The target was an IPT/TIG domain-containing protein from Acidobacteriota. Its binding site combined several strands with neighboring loops and a short helical stretch, offering both hydrophobic and charged side chains.

Target sequence: MRIITVLLAVLMGSGCGAGNGKRPLGAMFSSAVVVPAITALSPTSVPVNSVPFMMTVNGTNFGTDAIVFWNGIPQKTTVITPQQLVVAITDADLTDSGLVHIFVRTGGQNSNTADFVVTAQ

Starting minibinder, 93 residues: GYRVKIYMEENRSNRLVFRKEYDLDPGETRDVDIDGRGYSEILAFVEDKDDGLPDAFLRIDLKDDNPNSARYRIRFTVDEDDNVDIDYEVEPN

Folding the sequences together gives this model.
């Protein structure tokens, strides 16, 4: 059970490279490349040192593996529908004012970048 | 070059916390052992150091609040052709 089960888990584990960004694998299934897109953020800004909140990301082609990146830092992301994500923004994310670049990664693809602003008060 | 990053969520905290990073060169493999006790998610990815964008990505949902939960060995591979892969295995505690 123990070691042999671990071997089976490896076989089913990561499924090697599914959704990896550099996966070229000669068209074995020739699936269409589906690129996610961000169309809106809600809110689009909060003051510096605001309390933690949940940000809504609206868009298209969000898979169940979608993760939102906040200036390159991954955030806890909940997929509501293929068109809507809810993202936990923490107090640590809000300690410095400035422009925040937001993108979504899903299905081995990165979305366009959307802007969020942490205002200086 | 490439950089591996690992974030983890403590049990349902809604906060992914940075845990580790390593550099990788083409042709390298790195194994990282993670004790899953007290965590609800592992997020592991490889980014290209030149543009800082993630090239490979693994999300492991740990539905385990049991202190005897499994250990995870995550394997990061960059081959000589810059193919990036992340795999893992689960070990008994």
């Amino acid at each position: 059970m123990r070691i042999i089960t671990v071997l089976l888990a490896v076989l089913m584990g990561s499924g090697c490279g599914a959704g990896n960004g550099k996966r070229p694998l000669g068209a074995m299934f020739s699936s269409a490349v589906v690129v996610p897109a961000i169309t809106a953020l809600s809110p689009t800004s909060v003051p510096v040192n605001s309390v933690p909140f949940m940000m809504t990301v609206n868009g298209t082609n969000f898979g169940t593996d979608a993760i939102v990146f906040w200036n390159g830092i991954p955030q806890k992301t909940t997929v509501i529908t293929p068109q809507q994500l809810v993202v936990a923004i923490t107090d640590a994310d809000l300690t410095d004012s400035g422009l925040v670049h937001i993108f979504v990664r899903t299905g081995g693809q990165n979305s366009n970048t959307a802007d969020f602003v942490v205002t200086a008060q | 070059g490439y950089r591996v990053k690992i974030y983890m969520e403590e049990n349902r905290s809604n906060r992914l916390v940075f845990r580790k990073e390593y550099d990788l060169d083409p042709g390298e493999t790195r194994d990282v052992d993670i004790d899953g006790r007290g965590y609800s998610e592992i997020l592991a990815f490889v980014e290209d150091k030149d543009d800082g964008l993630p090239d490979a990505f693994l999300r492991i949902d740990l539905k385990d609040d049991n202190p005897n939960s499994a250990r995870y060995r995550i394997r990061f591979t960059v081959d000589e052709d810059d193919n990036v892969d992340i795999d893992y295995e689960v070990e008994p505690n």

Everything said here about structures and binding came from computed predictions, not measurements.

## Variant 1: position 89

The first swap was glutamate 89 to aspartate, at a binder strand position with no steady target contact. The variant scored above the starting design and became the running best. The pose shifted, but Asp89 made no lasting contact either, leaving the gain unexplained.

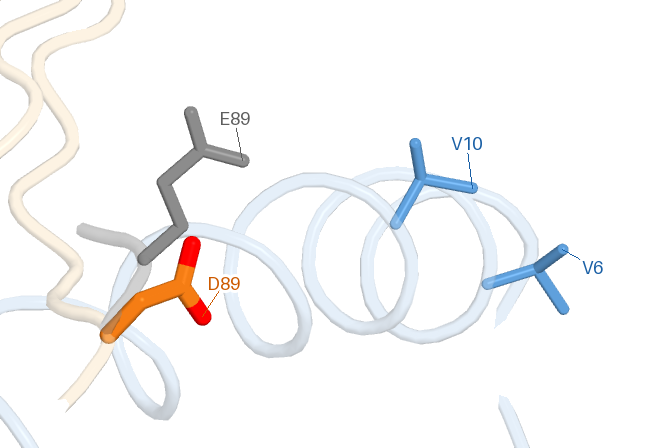
Glutamate 89 to aspartate, with the old side chain in gray, the new one in orange, and target Val6 and Val10 in blue. Each close-up shows one of several predicted models, with close polar atoms joined by dashes; the text goes by what most predictions agree on, which may be fewer bonds.

## Variant 2: position 9

Glutamate 9, which packed against target Lys76 from the binder's first strand and formed a salt bridge with it, was changed to arginine. The predicted effect was strongly negative. No reliable pose emerged, plausibly because attraction to the lysine had become repulsion.

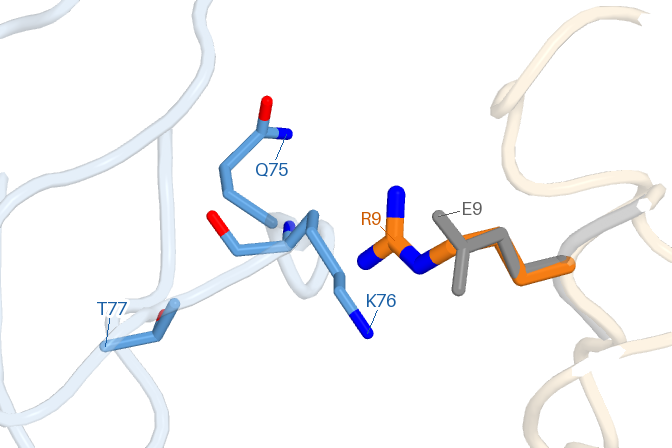
Glutamate 9 to arginine, overlaid on the earlier pose, with target Gln75, Lys76 and Thr77.

## Variant 3: position 16

Leucine 16 to lysine replaced a second-strand residue that lay against target Pro74, Gln75 and Lys76. This was predicted to diminish binding sharply, and the binder could not be placed with confidence. In this setting, a positive charge near Lys76 may have been a poor trade for hydrophobic packing.

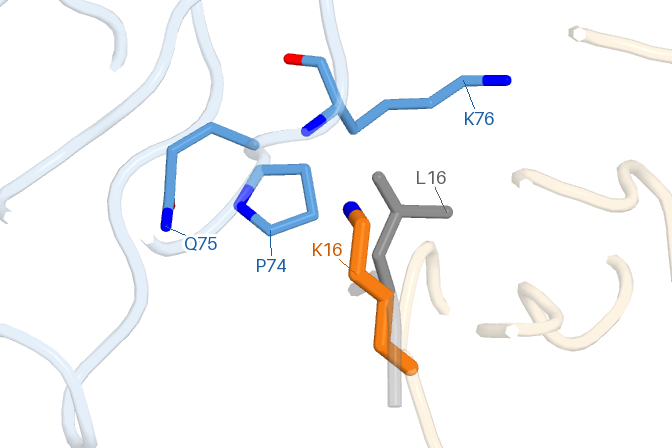
Leucine 16 to lysine, overlaid on the earlier pose, with target Pro74, Gln75 and Lys76.

## Variant 4: position 9

Glutamate 9 to glutamine kept the size of target Lys76's partner while removing its charge. The variant scored far below the running best and had no dependable pose. Since even a neutral look-alike fared badly, this arrangement probably relied on the negative charge.

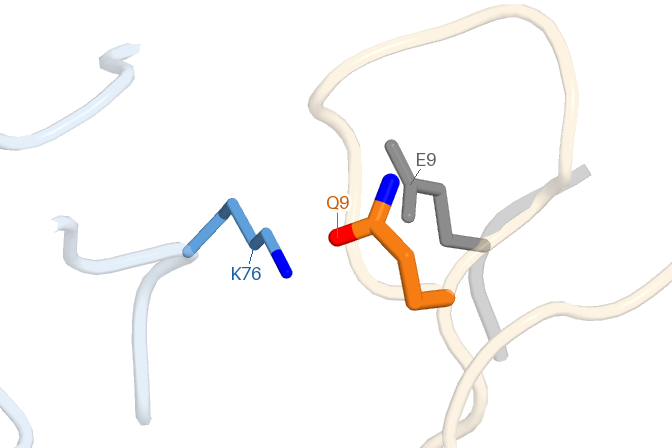
Glutamate 9 to glutamine, with target Lys76.

## Variant 5: position 14

Asparagine 14, resting on target Ala88 from the second strand, was changed to arginine. The swap was computed to be highly unfavorable, with no convincing placement. Arginine may have been too long for the space, or repelled by nearby target Lys76.

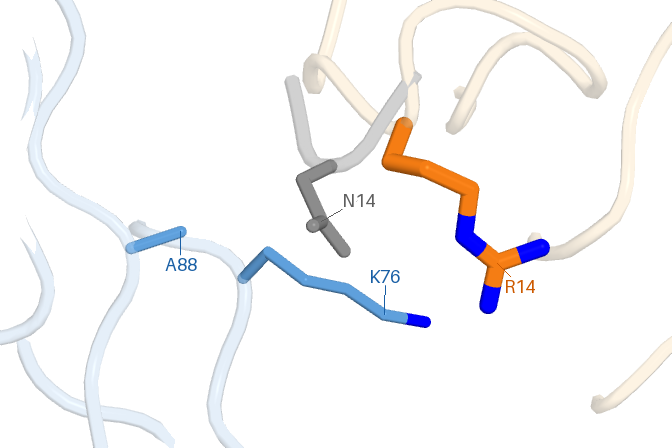
Asparagine 14 to arginine, overlaid on the earlier pose, with target Lys76 and Ala88.

## Variant 6: positions 9, 14 and 83

Three swaps came together: glutamate 9 to arginine, asparagine 14 to glutamine and asparagine 83 to aspartate. Glu9 had paired with target Lys76, Asn14 had touched Ala88, and Asn83 had no steady contact. The predicted effect was heavily negative, and the pose was uncertain. Arg9 alone had done similar damage, so little could be learned about the other two.

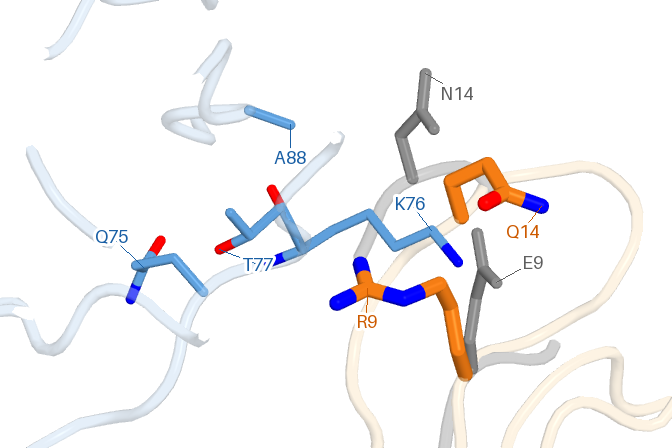
Asparagine 14 to glutamine and glutamate 9 to arginine, overlaid on the earlier pose, with target Gln75, Lys76, Thr77 and Ala88.

## Variant 7: position 7

Tyrosine 7 to leucine removed a first-strand ring that covered target Ile73 and Pro74. It was predicted to diminish binding greatly, and no trustworthy complex formed. Leucine, though hydrophobic, perhaps lacked the reach and flat face needed to cover this loop.

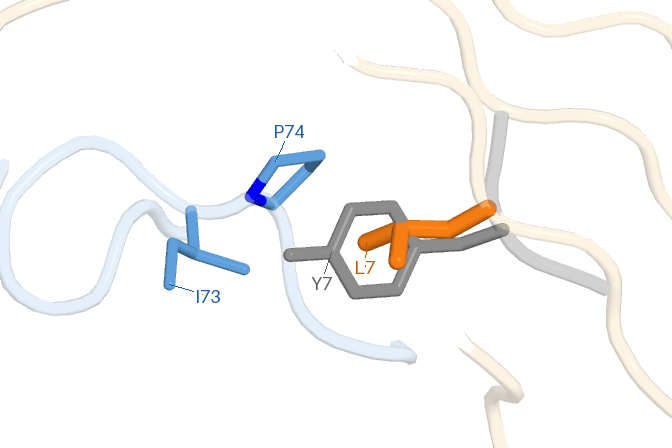
Tyrosine 7 to leucine, with target Ile73 and Pro74.

## Variant 8: positions 9, 41 and 57

This variant combined glutamate 9 to aspartate, glutamate 41 to tyrosine and phenylalanine 57 to tryptophan. Both glutamates had formed salt bridges with target Lys76, while Phe57 had packed on Ile67 and Arg105. It scored far below the running best, without a credible pose. Weaker charge pairing or crowding by the larger rings could have been responsible.

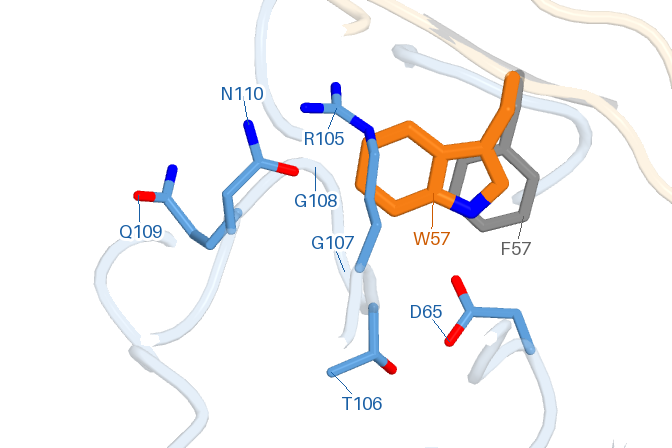
Phenylalanine 57 to tryptophan, overlaid on the earlier pose, with target residues including Asp65, Arg105 and Asn110.

## Variant 9: positions 16, 43 and 54

The swaps were leucine 16 to lysine, leucine 43 to tyrosine and proline 54 to valine. Leu16 had touched target Pro74, Gln75 and Lys76, and Leu43 had touched Ile67 and Pro74. Pro54, in a loop, had packed on Phe69, Phe103 and Arg105, with a backbone hydrogen bond to Arg105. Together they were predicted to boost binding greatly, and all three entered the running best.

In a shifted pose, Lys16 lay on target Ile73 and Gln75, away from Lys76. Tyr43 and Val54 kept their predecessors' contacts, and Val54 added a backbone hydrogen bond to Asn110, possibly because valine has the amide hydrogen that proline lacks. Binder Asn14, Arg15 and Phe57 gained packing on target Lys76, Ala92 and Pro74, respectively. Meanwhile, binder Glu9 lost its salt bridge, Tyr7 left Pro74, and Arg59 lost its hydrogen bond to the target Ala66 backbone. No single swap could be credited, but Lys16, harmful alone, evidently could be accommodated in this company.

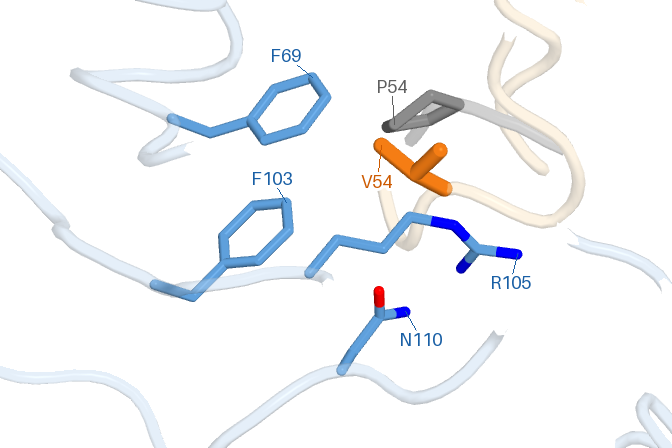
Proline 54 to valine, with target Phe69, Phe103, Arg105 and Asn110.

## Variant 10: positions 48, 53 and 56

Next came aspartate 48 to alanine, leucine 53 to glutamine and alanine 56 to leucine. Asp48 had no steady contact, while Leu53 grazed target Asn110 and Ala56 grazed Arg105. The combination was computed to be unfavorable.

The pose moved, Gln53 hydrogen-bonded to target Asn110, and Leu56 brushed Arg23 and Arg105. Binder Tyr7 regained Pro74, Glu9 recovered its salt bridge and Lys16 hydrogen-bonded to Gln75, while Arg15 stopped packing on Thr90. These mostly added contacts did not explain the decline.

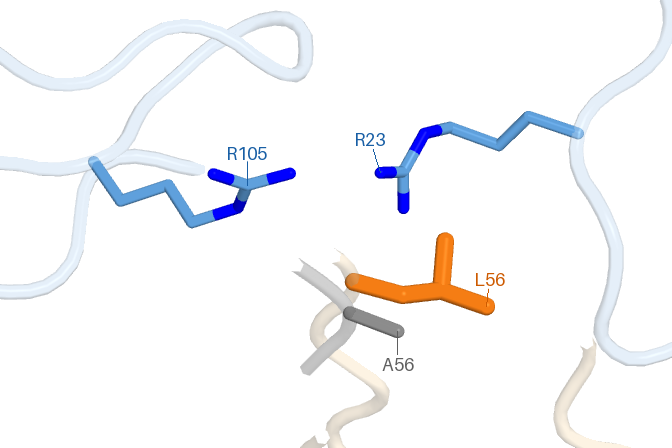
Alanine 56 to leucine, with target Arg23 and Arg105.

## Variant 11: position 85

Aspartate 85 to serine altered a strand residue that only skimmed target Asn20. The predicted effect was positive, and Ser85 was carried into the running best. It made no steady target contact, so the interface offered no clear reason.

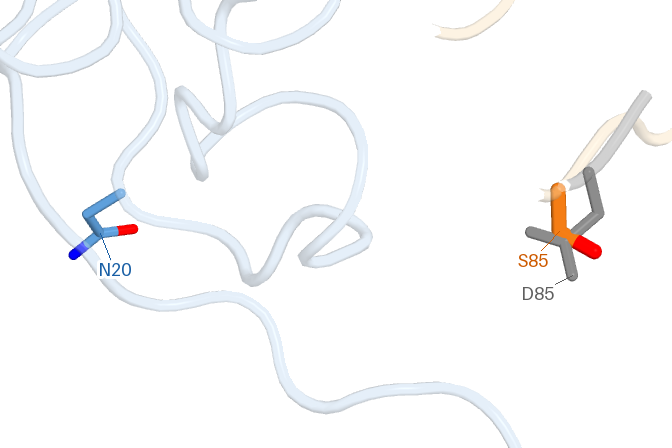
Aspartate 85 to serine, with target Asn20.

## Variant 12: position 15

Arginine 15, which packed on target Thr90 and Ala92 and formed a salt bridge with Asp91, was changed to asparagine. The variant scored far below the running best. Asn15 managed only a hydrogen bond to Thr90, and binder Asn14 lost contact with Lys76 and Ala88. Arginine's length and charge had probably anchored this edge of the interface.

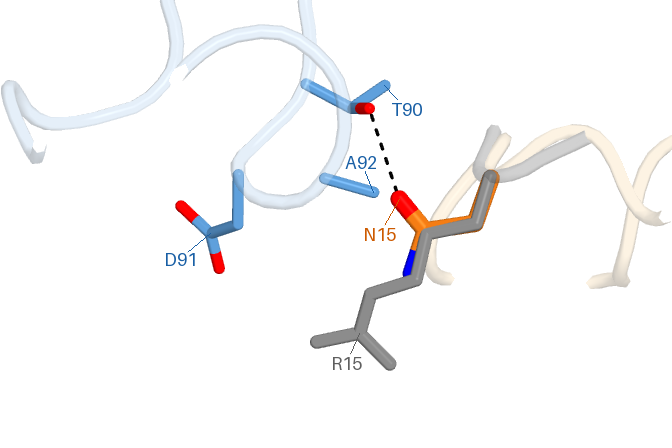
Arginine 15 to asparagine, with the old binder overlaid on the new pose beside target Thr90, Asp91 and Ala92.

## Variant 13: position 54

Valine 54 to phenylalanine enlarged the loop residue that nestled against target Phe69, Phe103 and Arg105 and made backbone hydrogen bonds to Arg105 and Asn110. The swap was computed to be very unfavorable, and the pose was left unresolved. A spot that accepted proline and valine was probably too tight for a phenyl ring.

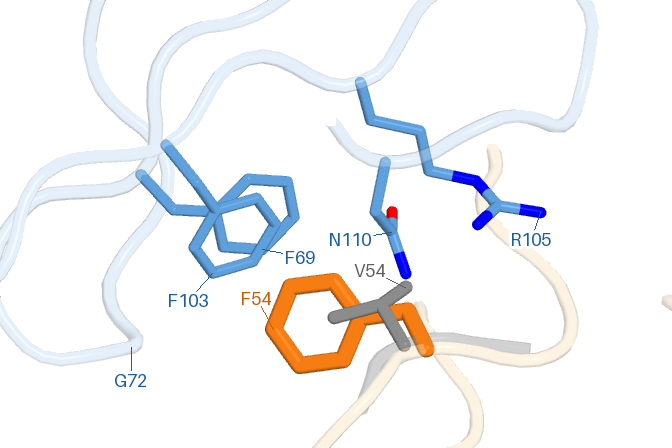
Valine 54 to phenylalanine, overlaid on the earlier pose, with target residues including Phe69, Phe103 and Arg105.

## Variant 14: position 45

Phenylalanine 45, a strand residue packed against target Phe69 and Pro74, was changed to leucine. The predicted effect was roughly neutral, and the running best kept Phe45. Leu45 touched only Pro74, but binder Tyr7 also gained that contact, perhaps compensating.

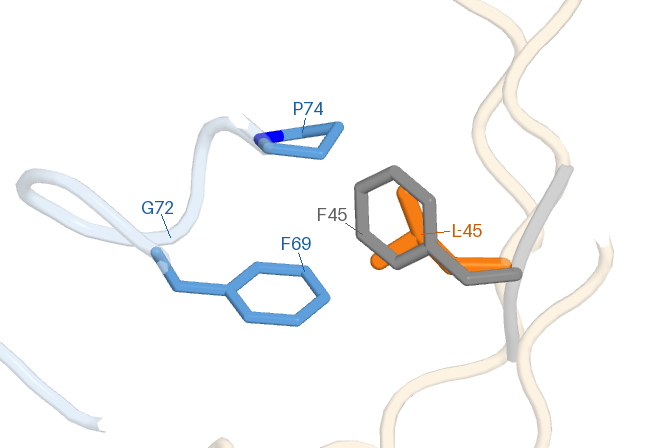
Phenylalanine 45 to leucine, with target Phe69, Gly72 and Pro74.

## Variant 15: position 45

Phenylalanine 45 to lysine put a charge in place of the same ring on target Phe69 and Pro74. This was predicted to diminish binding. Lys45 gave up both contacts and hydrogen-bonded to the target Gly72 backbone, although binder Tyr7 again reached Pro74. Beside the leucine result, this suggested that hydrophobicity mattered more here than aromaticity.

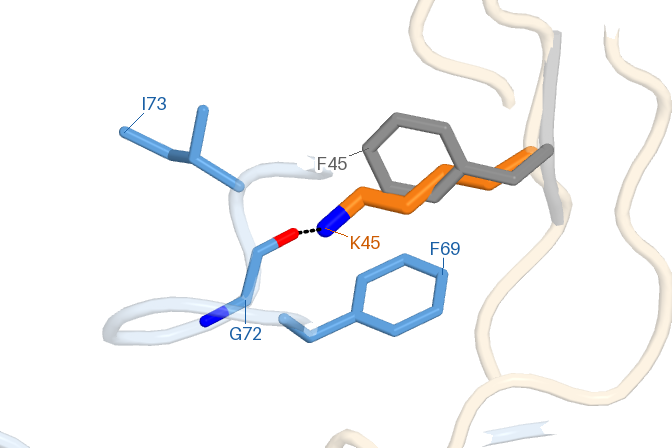
Phenylalanine 45 to lysine, with the old binder overlaid on the new pose beside target Phe69, Gly72 and Ile73.

## Variant 16: position 57

Phenylalanine 57 to proline replaced a strand residue that now covered target Ile67, Phe69 and Pro74. The variant scored far below the running best and found no secure pose. Proline likely both stripped away central packing and distorted the strand.

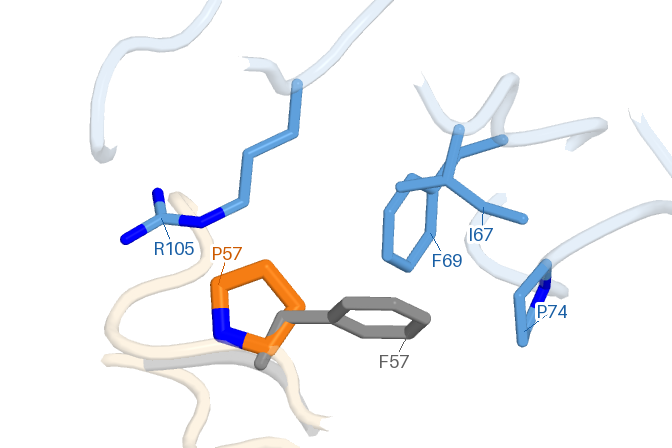
Phenylalanine 57 to proline, overlaid on the earlier pose, with target Ile67, Phe69, Pro74 and Arg105.

## The final design and the target's preferences

The best design overall was variant 11, carrying Lys16, Tyr43, Val54, Ser85 and Asp89. It scored far above the start and had a confidently predicted interface.

Final sequence: GYRVKIYMEENRSNRKVFRKEYDLDPGETRDVDIDGRGYSEIYAFVEDKDDGLVDAFLRIDLKDDNPNSARYRIRFTVDEDDNVSIDYDVEPN

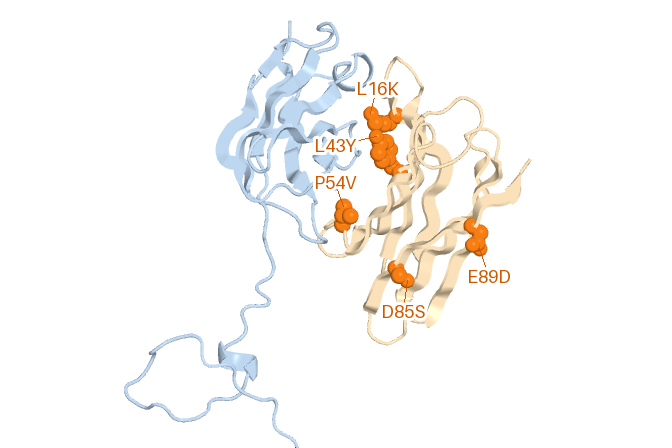
The final complex, with the target in pale blue, the binder in pale orange, and side chains that differ from the start as orange spheres.

The predictions favored hydrophobic cover for target Ile67, Phe69, Ile73 and Pro74, supplied by binder Tyr7, Tyr43, Phe57 and either phenylalanine or leucine at 45. They favored a compact residue at binder position 54 against target Phe69 and Phe103, with the backbone of positions 54 and 55 hydrogen-bonding to Arg105 and that of 54 also to Asn110.

Around this core, the favored designs placed Glu9, Asn14 and Glu41 beside target Lys76, with Glu41 retaining the salt bridge, and a long, positive Arg15 against target Asp91. The predictions disfavored shortening and neutralizing Arg15, bulk at 54, charge at 45 and proline at 57. In the earlier pose, they also disfavored leucine at 7, removing the negative charge at 9, and arginine at 14. Lysine at 16 was favored only alongside Tyr43 and Val54.